The target is a DUF4440 domain-containing protein from Bacteroidota: MKKLFVLSILFLFIFSSCRMQDQENQMEIWKNEVMRTEFDFAEMARTEGIAKAFEAFAANDAVLSRNNALVIGKEGIRNFYEKRDLTNVSLEWKPDFIQIAASGDLAYTYGKYTYAAIDSAGISTSSNGIFHTVWKRQVDGSWKYVWD

The starting design is a 64-residue minibinder: MSPLTPEEERLARAVRRVARQQGQAEQADEQAEKVIEAIRRAGSSSPEDYREAVQEFAQGLDFR

Computed backbone of the complex, before any changes:
């Protein structure tokens, strides 16, 4: 009885290992998709502007939480950034952590960002911080953030 | 915010731990709340998929 039970557990473990390898391969594909999405997002923010990037990568119902304010939806996010002077602001980031749900439709990233600005008096500032972003796969297969 | 499920509590603890590890202890509670709200808003196709995703995110952070 015990020897048969142990053999059955070992056999299930072998099958679980094979299935886990397939999941790990699929997970790596999805992590690369999200990593590419984060890169494209950060590149657009750098080359085309923060306002354009944060609107472009937002889900239709995305929410930004900024200084006790909730900014809802792509148009709300665009309007939020268009009201700000971002002419001499740079924002750069890279994820340190990427996790995809087994369903393949939800992801979570976090990492460090670098913010740099020059005010109207020519005084430069810089700071670092941490971002946490939740991503949802869209019907067209792309990733959009639902919260940032 | 609504009371956390056990899975959400585990994720919130993992987020707070990461925040403290990164020198942002004062922001740890806020960061955890934001992550939970984000995942709740994103949702999932079923309650089971949502619960599994939250568990997976927490486990991923625990190995950091």
């Amino acid at each position: 009885m015990k020897k048969l039970f142990v053999l059955s557990i070992l056999f299930l473990f072998i099958f679980s290992s094979c299935r886990m390898q397939d999941q790990e391969n699929q997970m790596e594909i999805w992590k690369n998709e999200v990593m590419r999405t984060e890169f494209d997002f950060a590149e657009m923010a750098r080359t085309e502007g923060i306002a354009k990037a944060f609107e472009a990568f937002a889900a239709n119902d995305a929410v930004l939480s900024r200084n006790n304010a909730l900014v809802i939806g792509k148009e709300g996010i665009r309007n939020f950034y268009e009201k700000r002077d971002l002419t001499n602001v740079s924002l750069e980031w890279k994820p340190d952590f990427i996790q995809i749900a087994a369903s393949g439709d939800l992801a979570y990233t976090y990492g460090k960002y670098t913010y740099a600005a020059i005010d109207s008096a020519g005084i430069s500032t810089s700071s670092n911080g941490i971002f946490h972003t939740v991503w949802k796969r869209q019907v067209d297969g792309s990733w959009k953030y639902v919260w940032d | 915010m609504s009371p956390l499920t056990p899975e959400e509590e585990r994720l919130a603890r993992a987020v707070r731990r990461v925040a403290r590890q990164q020198g942002q202890a004062e922001q740890a509670d806020e960061q955890a709340e934001k992550v939970i709200e984000a995942i709740r808003r994103a949702g999932s196709s079923s309650p089971e998929d949502y619960r599994e995703a939250v568990q997976e995110f927490a486990q991923g952070l625990d190995f950091r």

The site lies mostly on the target's strands, which present the aromatic side chains of F97, Y108, Y110, H132 and W147. The binder's first helix and the following loop meet target Y110 and I130. Its second helix runs past H132, V134 and W147, and its third covers F97 and the stretch from Q99 to Y108. Every structure and binding verdict here comes from computation, not experiment. Each mutant is made from the best design so far, the incumbent, and compared with it.

Does predicted binding rise after Q31A and A38P in the binder? No, it falls. In the second helix, Q31 hydrogen-bonds to target H132, and A38 rests against target V134 and W147. Alanine cannot make that bond, and proline tends to disrupt a helix. Either could explain why the mutant cannot be placed reliably on the target.

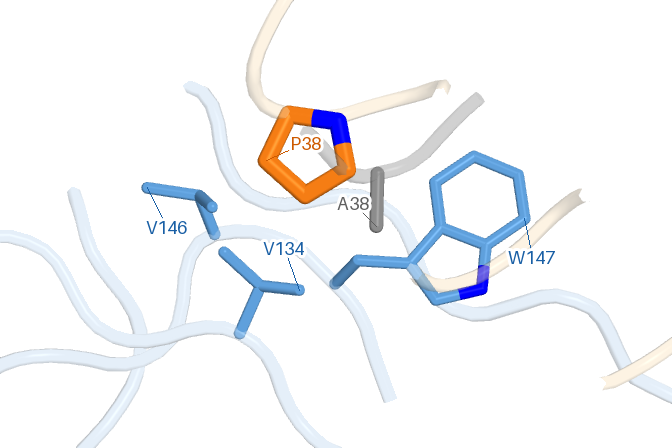
A38P is overlaid on the incumbent's pose, with the old side chain gray, the new one orange, and target V134, V146 and W147 blue. The close-ups each come from a single predicted structure, whose polar contacts are dashed; the text goes by what most predictions agree on, which may be fewer bonds.

Do V18T and E37Q improve the modelled fit? No, predicted binding is essentially unchanged. Threonine, similar in shape to valine, keeps the first helix's contact with target Y110. In the second helix, glutamine settles against target W147, which glutamate only grazes, but brings no evident benefit. Neither substitution is kept.

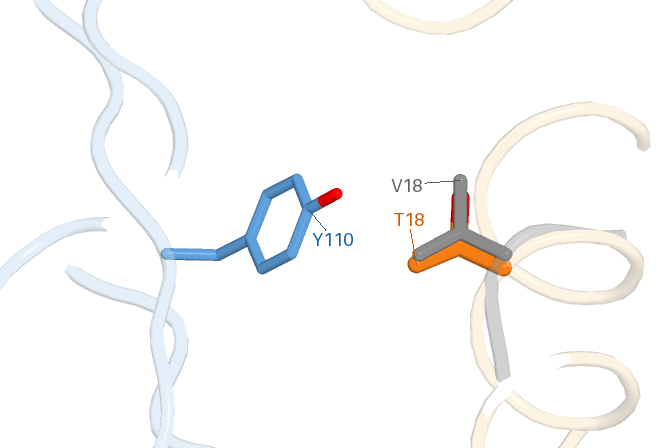
V18T is shown beside target Y110.

Would we expect the I39P and F57W mutant to bind less well than the incumbent? Yes, much weaker binding is predicted. I39 touches target V134, while F57 in the third helix nestles among target Q99, A101, L106, A107 and Y108. Proline may distort the second helix, and tryptophan may be too large for the space that phenylalanine fills.

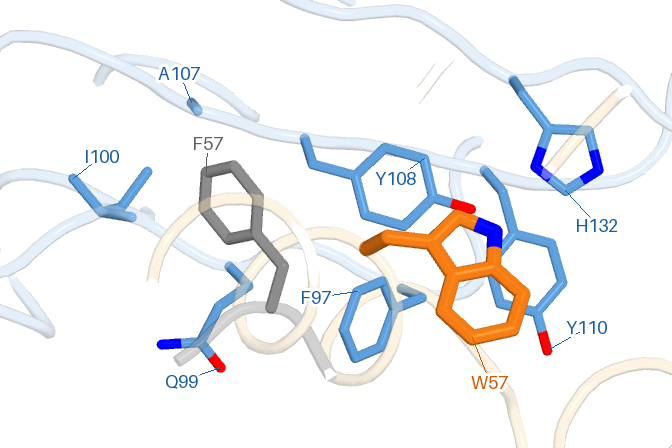
F57W is overlaid on the incumbent's pose near target Q99, A107 and Y108.

Do Q31Y and A38K represent an improvement? No, the prediction is a regression, with no dependable bound arrangement. Tyrosine may be unable to reproduce glutamine's hydrogen bond to target H132, and lysine puts a long, charged chain where a methyl group meets target V134 and W147.

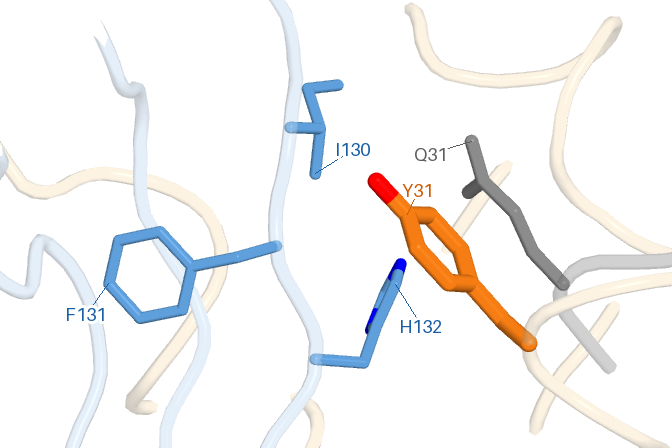
Q31Y is superimposed on the incumbent beside target I130, F131 and H132.

Does computed binding rise after A38F and R41Y? No, it falls. In the incumbent's second helix, R41 hydrogen-bonds to the backbone of target D61 and leans on V63. Tyrosine could forfeit that bond, while phenylalanine at binder position 38 could crowd target V134 and W147. The new contacts are too uncertain to decide between these explanations.

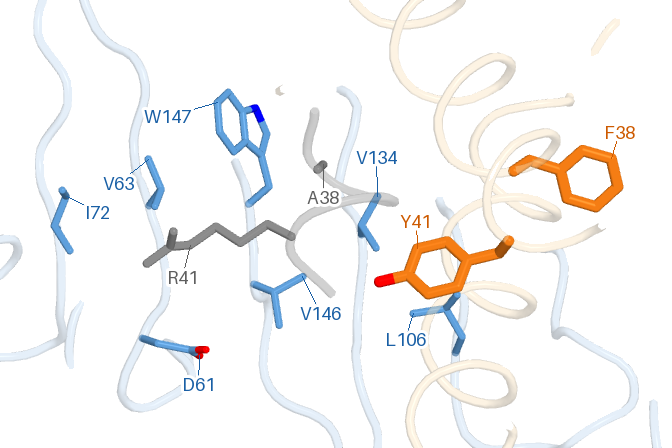
A38F and R41Y are overlaid on the incumbent's pose near target D61, V63, V134 and W147.

Do Q24L and Q31M make the surfaces more complementary? No, predicted binding worsens. Q24, in the loop after the first helix, lies against target I130, so leucine might seem a natural partner. Yet the mutant finds no clear placement. Both substitutions remove a polar amide, including the one bonded to target H132, and their effects cannot be separated.

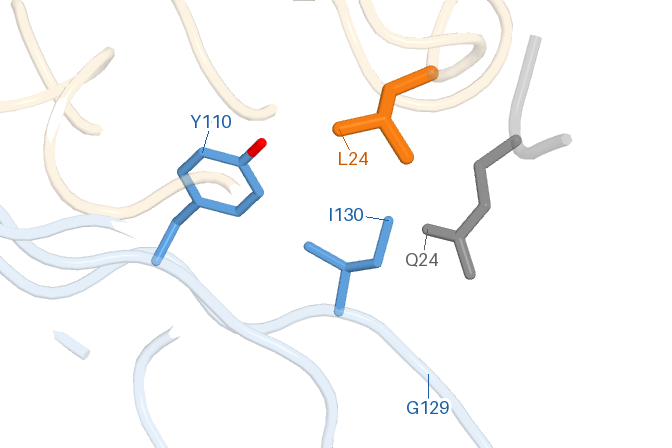
Q24L is superimposed on the incumbent near target Y110, G129 and I130.

Should we anticipate weaker binding from Q22F, Q24L and L61I? Yes, it is predicted to weaken. Both glutamines touch target I130, and L61 in the third helix meets target F97 and Y108. With no trustworthy pose for the mutant, contacts cannot explain the decline, although Q24L is shared with the previous mutant.

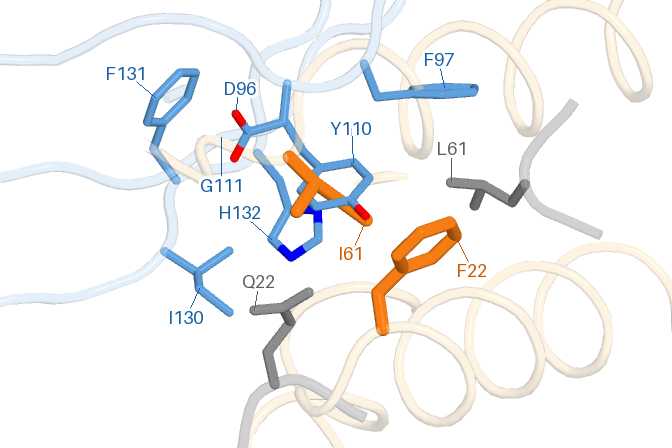
Q22F and L61I are overlaid on the incumbent's pose beside target F97, Y110 and I130.

Is the E52D and E56D mutant an improvement? No, computed binding is about the same. Both substitutions shorten acidic side chains in the third helix. Position 52 has no stable partner either way, while D56 only skims target Q99 through A102, losing E56's hydrogen bond to the A102 backbone. Elsewhere, binder K34 gains a bond to target S65, and contacts from I39 to target V134 and A42 to target V146 disappear. These shifts may offset one another, and the starting design stays.

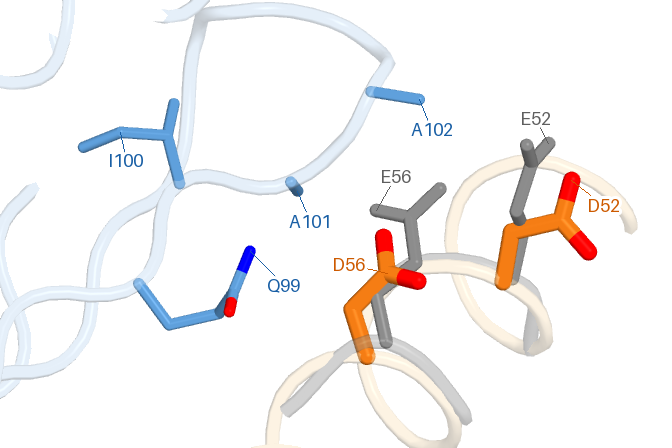
E56D and E52D are shown with target Q99, I100, A101 and A102.

Does predicted binding rise with I39Y and R41M? No, it drops, and the binder's placement becomes uncertain. Tyrosine may be too bulky where isoleucine meets target V134. Methionine could still lie against target V63, but it cannot donate arginine's hydrogen bond to the D61 backbone.

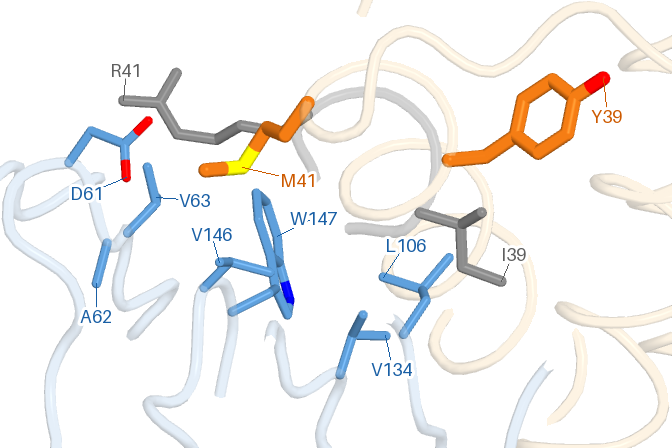
R41M and I39Y are superimposed on the incumbent near target D61, V63 and V134.

Do L61I and R64E improve the fit? Yes, predicted binding improves. Isoleucine keeps contact with target F97 and trades Y108 for Y110, while binder F57 picks up target I100. The terminal glutamate gives up arginine's contact with target F97 and its bond to the D96 backbone, and binder I39 and A42 lose touch with V134 and V146. Isoleucine's branching may seat the third helix better, though the charge reversal could also matter. Both substitutions enter the new incumbent.

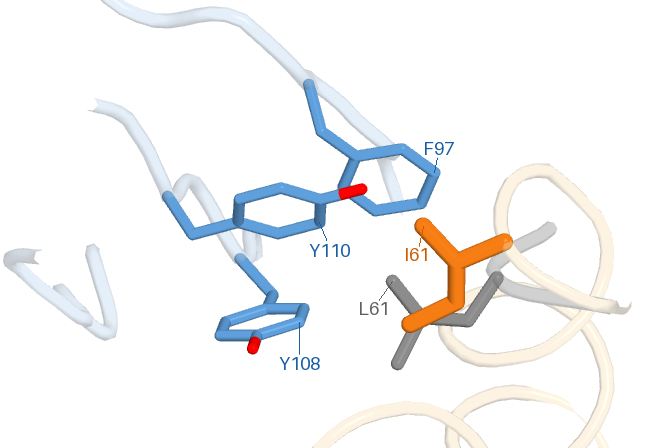
L61I is shown among target F97, Y108 and Y110.

Would we expect V15L, V18F and S44Y to weaken binding? Yes, the predicted loss is large. In the first helix, V15 brushes target Y108 and H132, and V18 sits against Y110. Loop residue S44 just reaches target L106. All three side chains grow, so crowding is plausible: a light contact need not mean spare room.

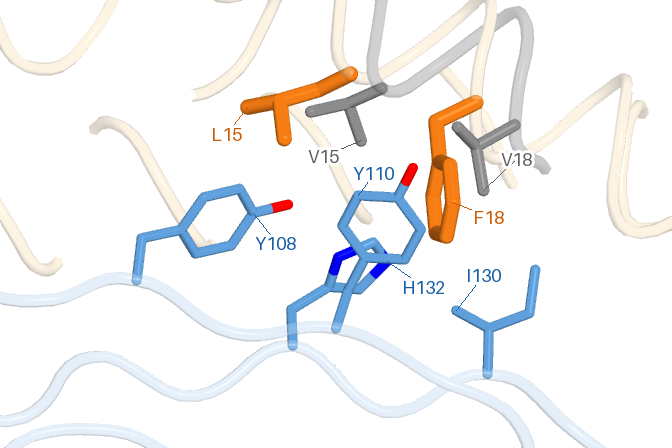
V18F and V15L are overlaid on the incumbent's pose near target Y108, Y110, I130 and H132.

Do Q31M, V35Q and R41S amount to an advance? No, they bring a severe predicted regression. Methionine removes the amide bonded to target H132, glutamine puts a polar group where valine fits against Y108 and H132, and serine is probably too short to reach V63. The second helix may thus lose several supports together.

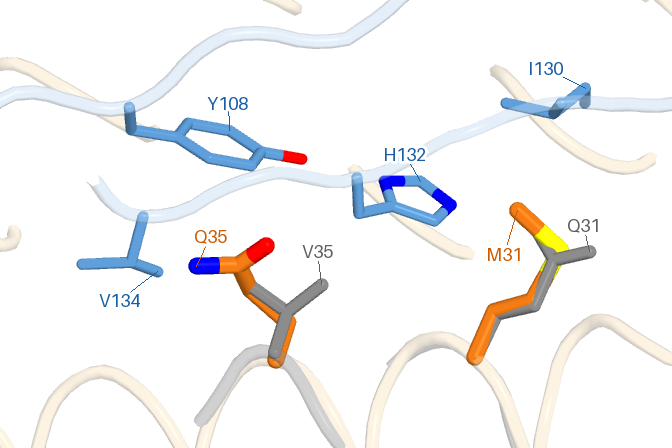
V35Q and Q31M are superimposed on the incumbent beside target Y108, I130, H132 and V134.

Does modelled binding rise after V35A and E56R? No, it falls steeply. Alanine could leave a gap against target Y108 and H132. E56 in this incumbent bonds to target Q99 through its own backbone and also to the backbone of A102, and a longer, oppositely charged residue may disturb that arrangement. No reliable pose emerges to test either idea.

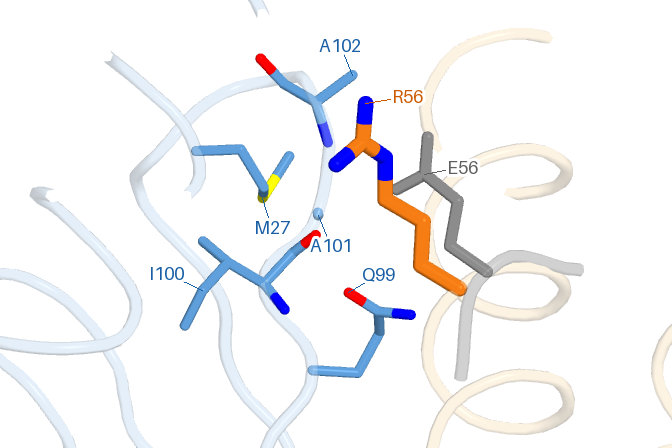
E56R is overlaid on the incumbent's pose near target M27, Q99, A101 and A102.

Do V18M, S44Y and F57Q improve complementarity? No, predicted binding is far worse. Glutamine removes the ring lodged among target Q99 to A101 and L106 to Y108, probably a costly loss of nonpolar surface. Still, the longer methionine beside target Y110 and the tyrosine near L106 may share the blame.

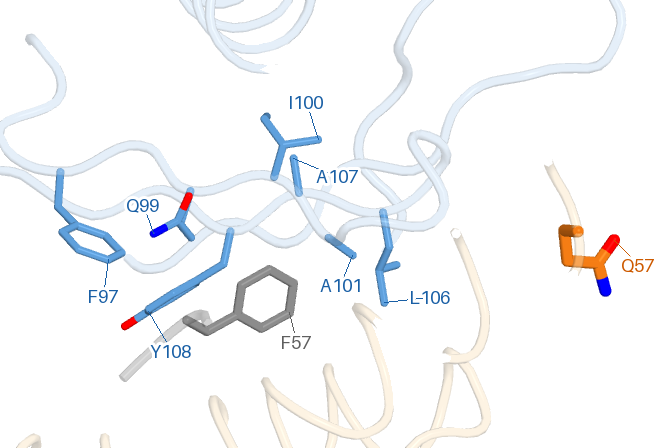
F57Q is superimposed on the incumbent among target Q99, I100, L106 and Y108.

Should we anticipate weaker binding from Q22F, K34R and E56L? No, much stronger binding is predicted. In the first helix, where Q22 touches only target I130, phenylalanine also reaches Y110 and K112. R34 keeps lysine's hydrogen bond to target S65 but leaves W147. L56 gives up glutamate's hydrogen bonds and lies against target A101 and A102, while binder F57 releases A101.

Better nonpolar coverage at both patches is a reasonable inference, though no substitution is isolated. Q22F also appears in an earlier losing mutant, so its company evidently matters. All three are carried forward.

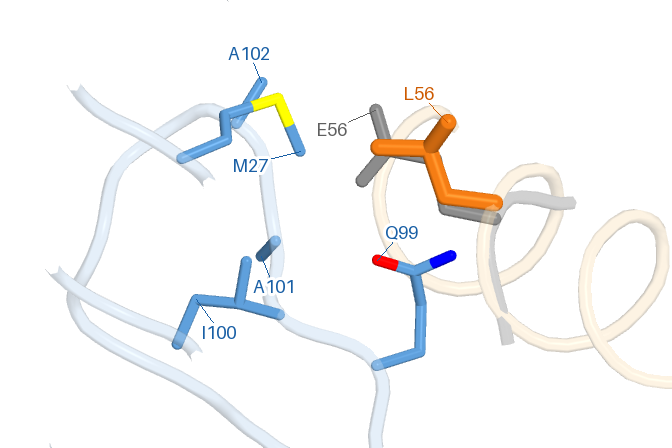
E56L is shown with target M27, Q99, I100, A101 and A102.

Is the E30A, L56I and F57N mutant an improvement? No, computed binding regresses sharply. E30 in the second helix only grazes target N68, and isoleucine alters the shape presented to target A101 and A102. The likeliest cause is small, polar asparagine replacing the ring against target I100, L106 and Y108, since every replacement of F57 so far accompanies a large decline.

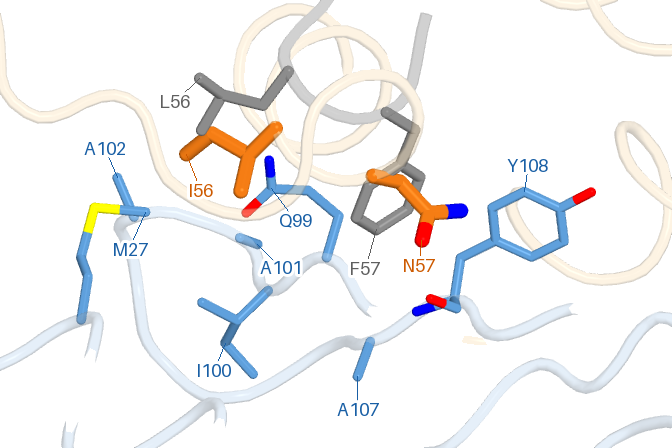
F57N and L56I are overlaid on the incumbent's pose near target I100, A101, A102 and Y108.

Does predicted binding rise after Q24L and Q27R? No, it falls a long way. Q24 touches target I130, whereas Q27 in the second helix has no lasting target contact. Those contacts do not explain so large a loss. Q24L again appears in a losing mutant, perhaps because the loop favors a polar residue, but the added positive charge may contribute.

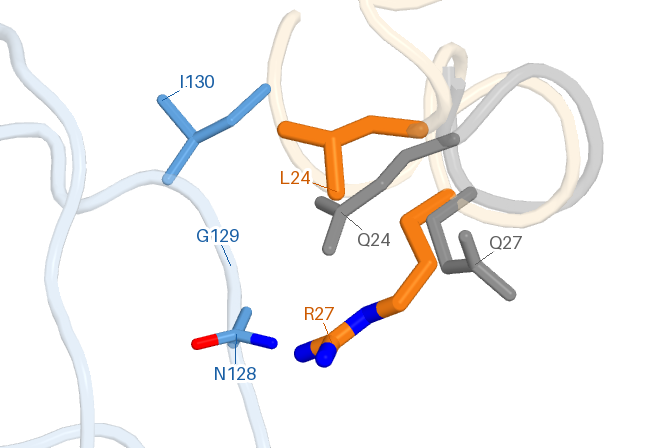
Q24L and Q27R are superimposed on the incumbent beside target N128, G129 and I130.

Do E37Y and S46N improve the fit? Yes, predicted binding improves. E37 has no stable partner in the incumbent, but tyrosine lies against target W147, offering a broad aromatic surface that the earlier glutamine lacks. Binder R34 gains a hydrogen bond to target N68, and A38 loses contact with V134. Loop position 46 engages the target neither before nor after, making tyrosine the likelier contributor. Both substitutions are kept.

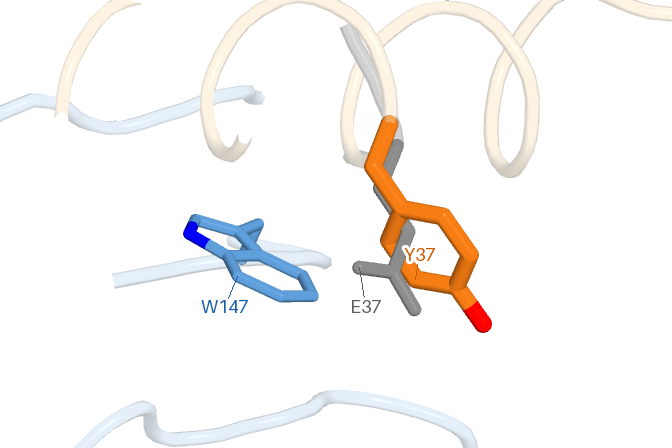
E37Y is shown beside target W147.

This mutant is the best design overall. It carries Q22F, K34R, E37Y, S46N, E56L, L61I and R64E, has a confidently modelled interface, and is predicted to bind far better than the start.

Its sequence is: MSPLTPEEERLARAVRRVARQFGQAEQADEQAERVIYAIRRAGSSNPEDYREAVQLFAQGIDFE

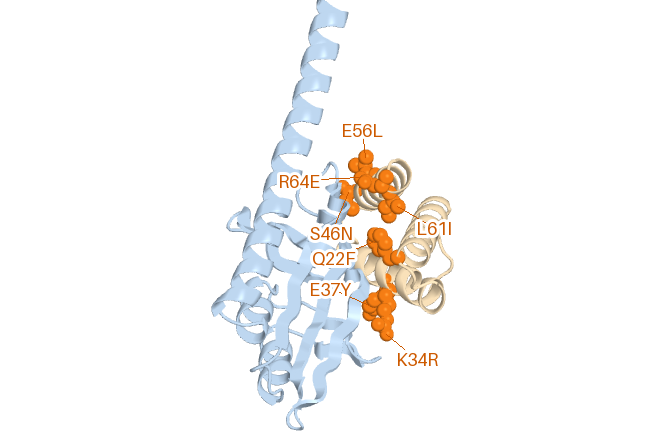
The final complex shows the target in pale blue and the binder in pale orange, with side chains that differ from the start as orange spheres.

What, then, does this target want? The predictions favor nonpolar coverage from all three binder helices. In the third, that means phenylalanine at 57 against target Q99, I100 and L106 to Y108, leucine at 56 over A101 and A102, and isoleucine at 61 against F97 and Y110. In the first, it means an aromatic ring at 22 across target Y110, K112 and I130, with a compact residue at 18. In the second, it means valine at 35 against target Y108 and H132, and tyrosine at 37 with a small alanine at 38 against W147.

The predictions also favor keeping polar partners: binder Q31 for target H132, R34 for N68, and R41 for the D61 backbone, along with glutamine in the loop at 24. They disfavor proline in the second helix, extra bulk at binder positions 18, 38 and 39, leucine at 24, and the tested replacements of Q31, V35, R41 and F57. Because the substitutions always arrive in groups, each of these preferences remains an inference.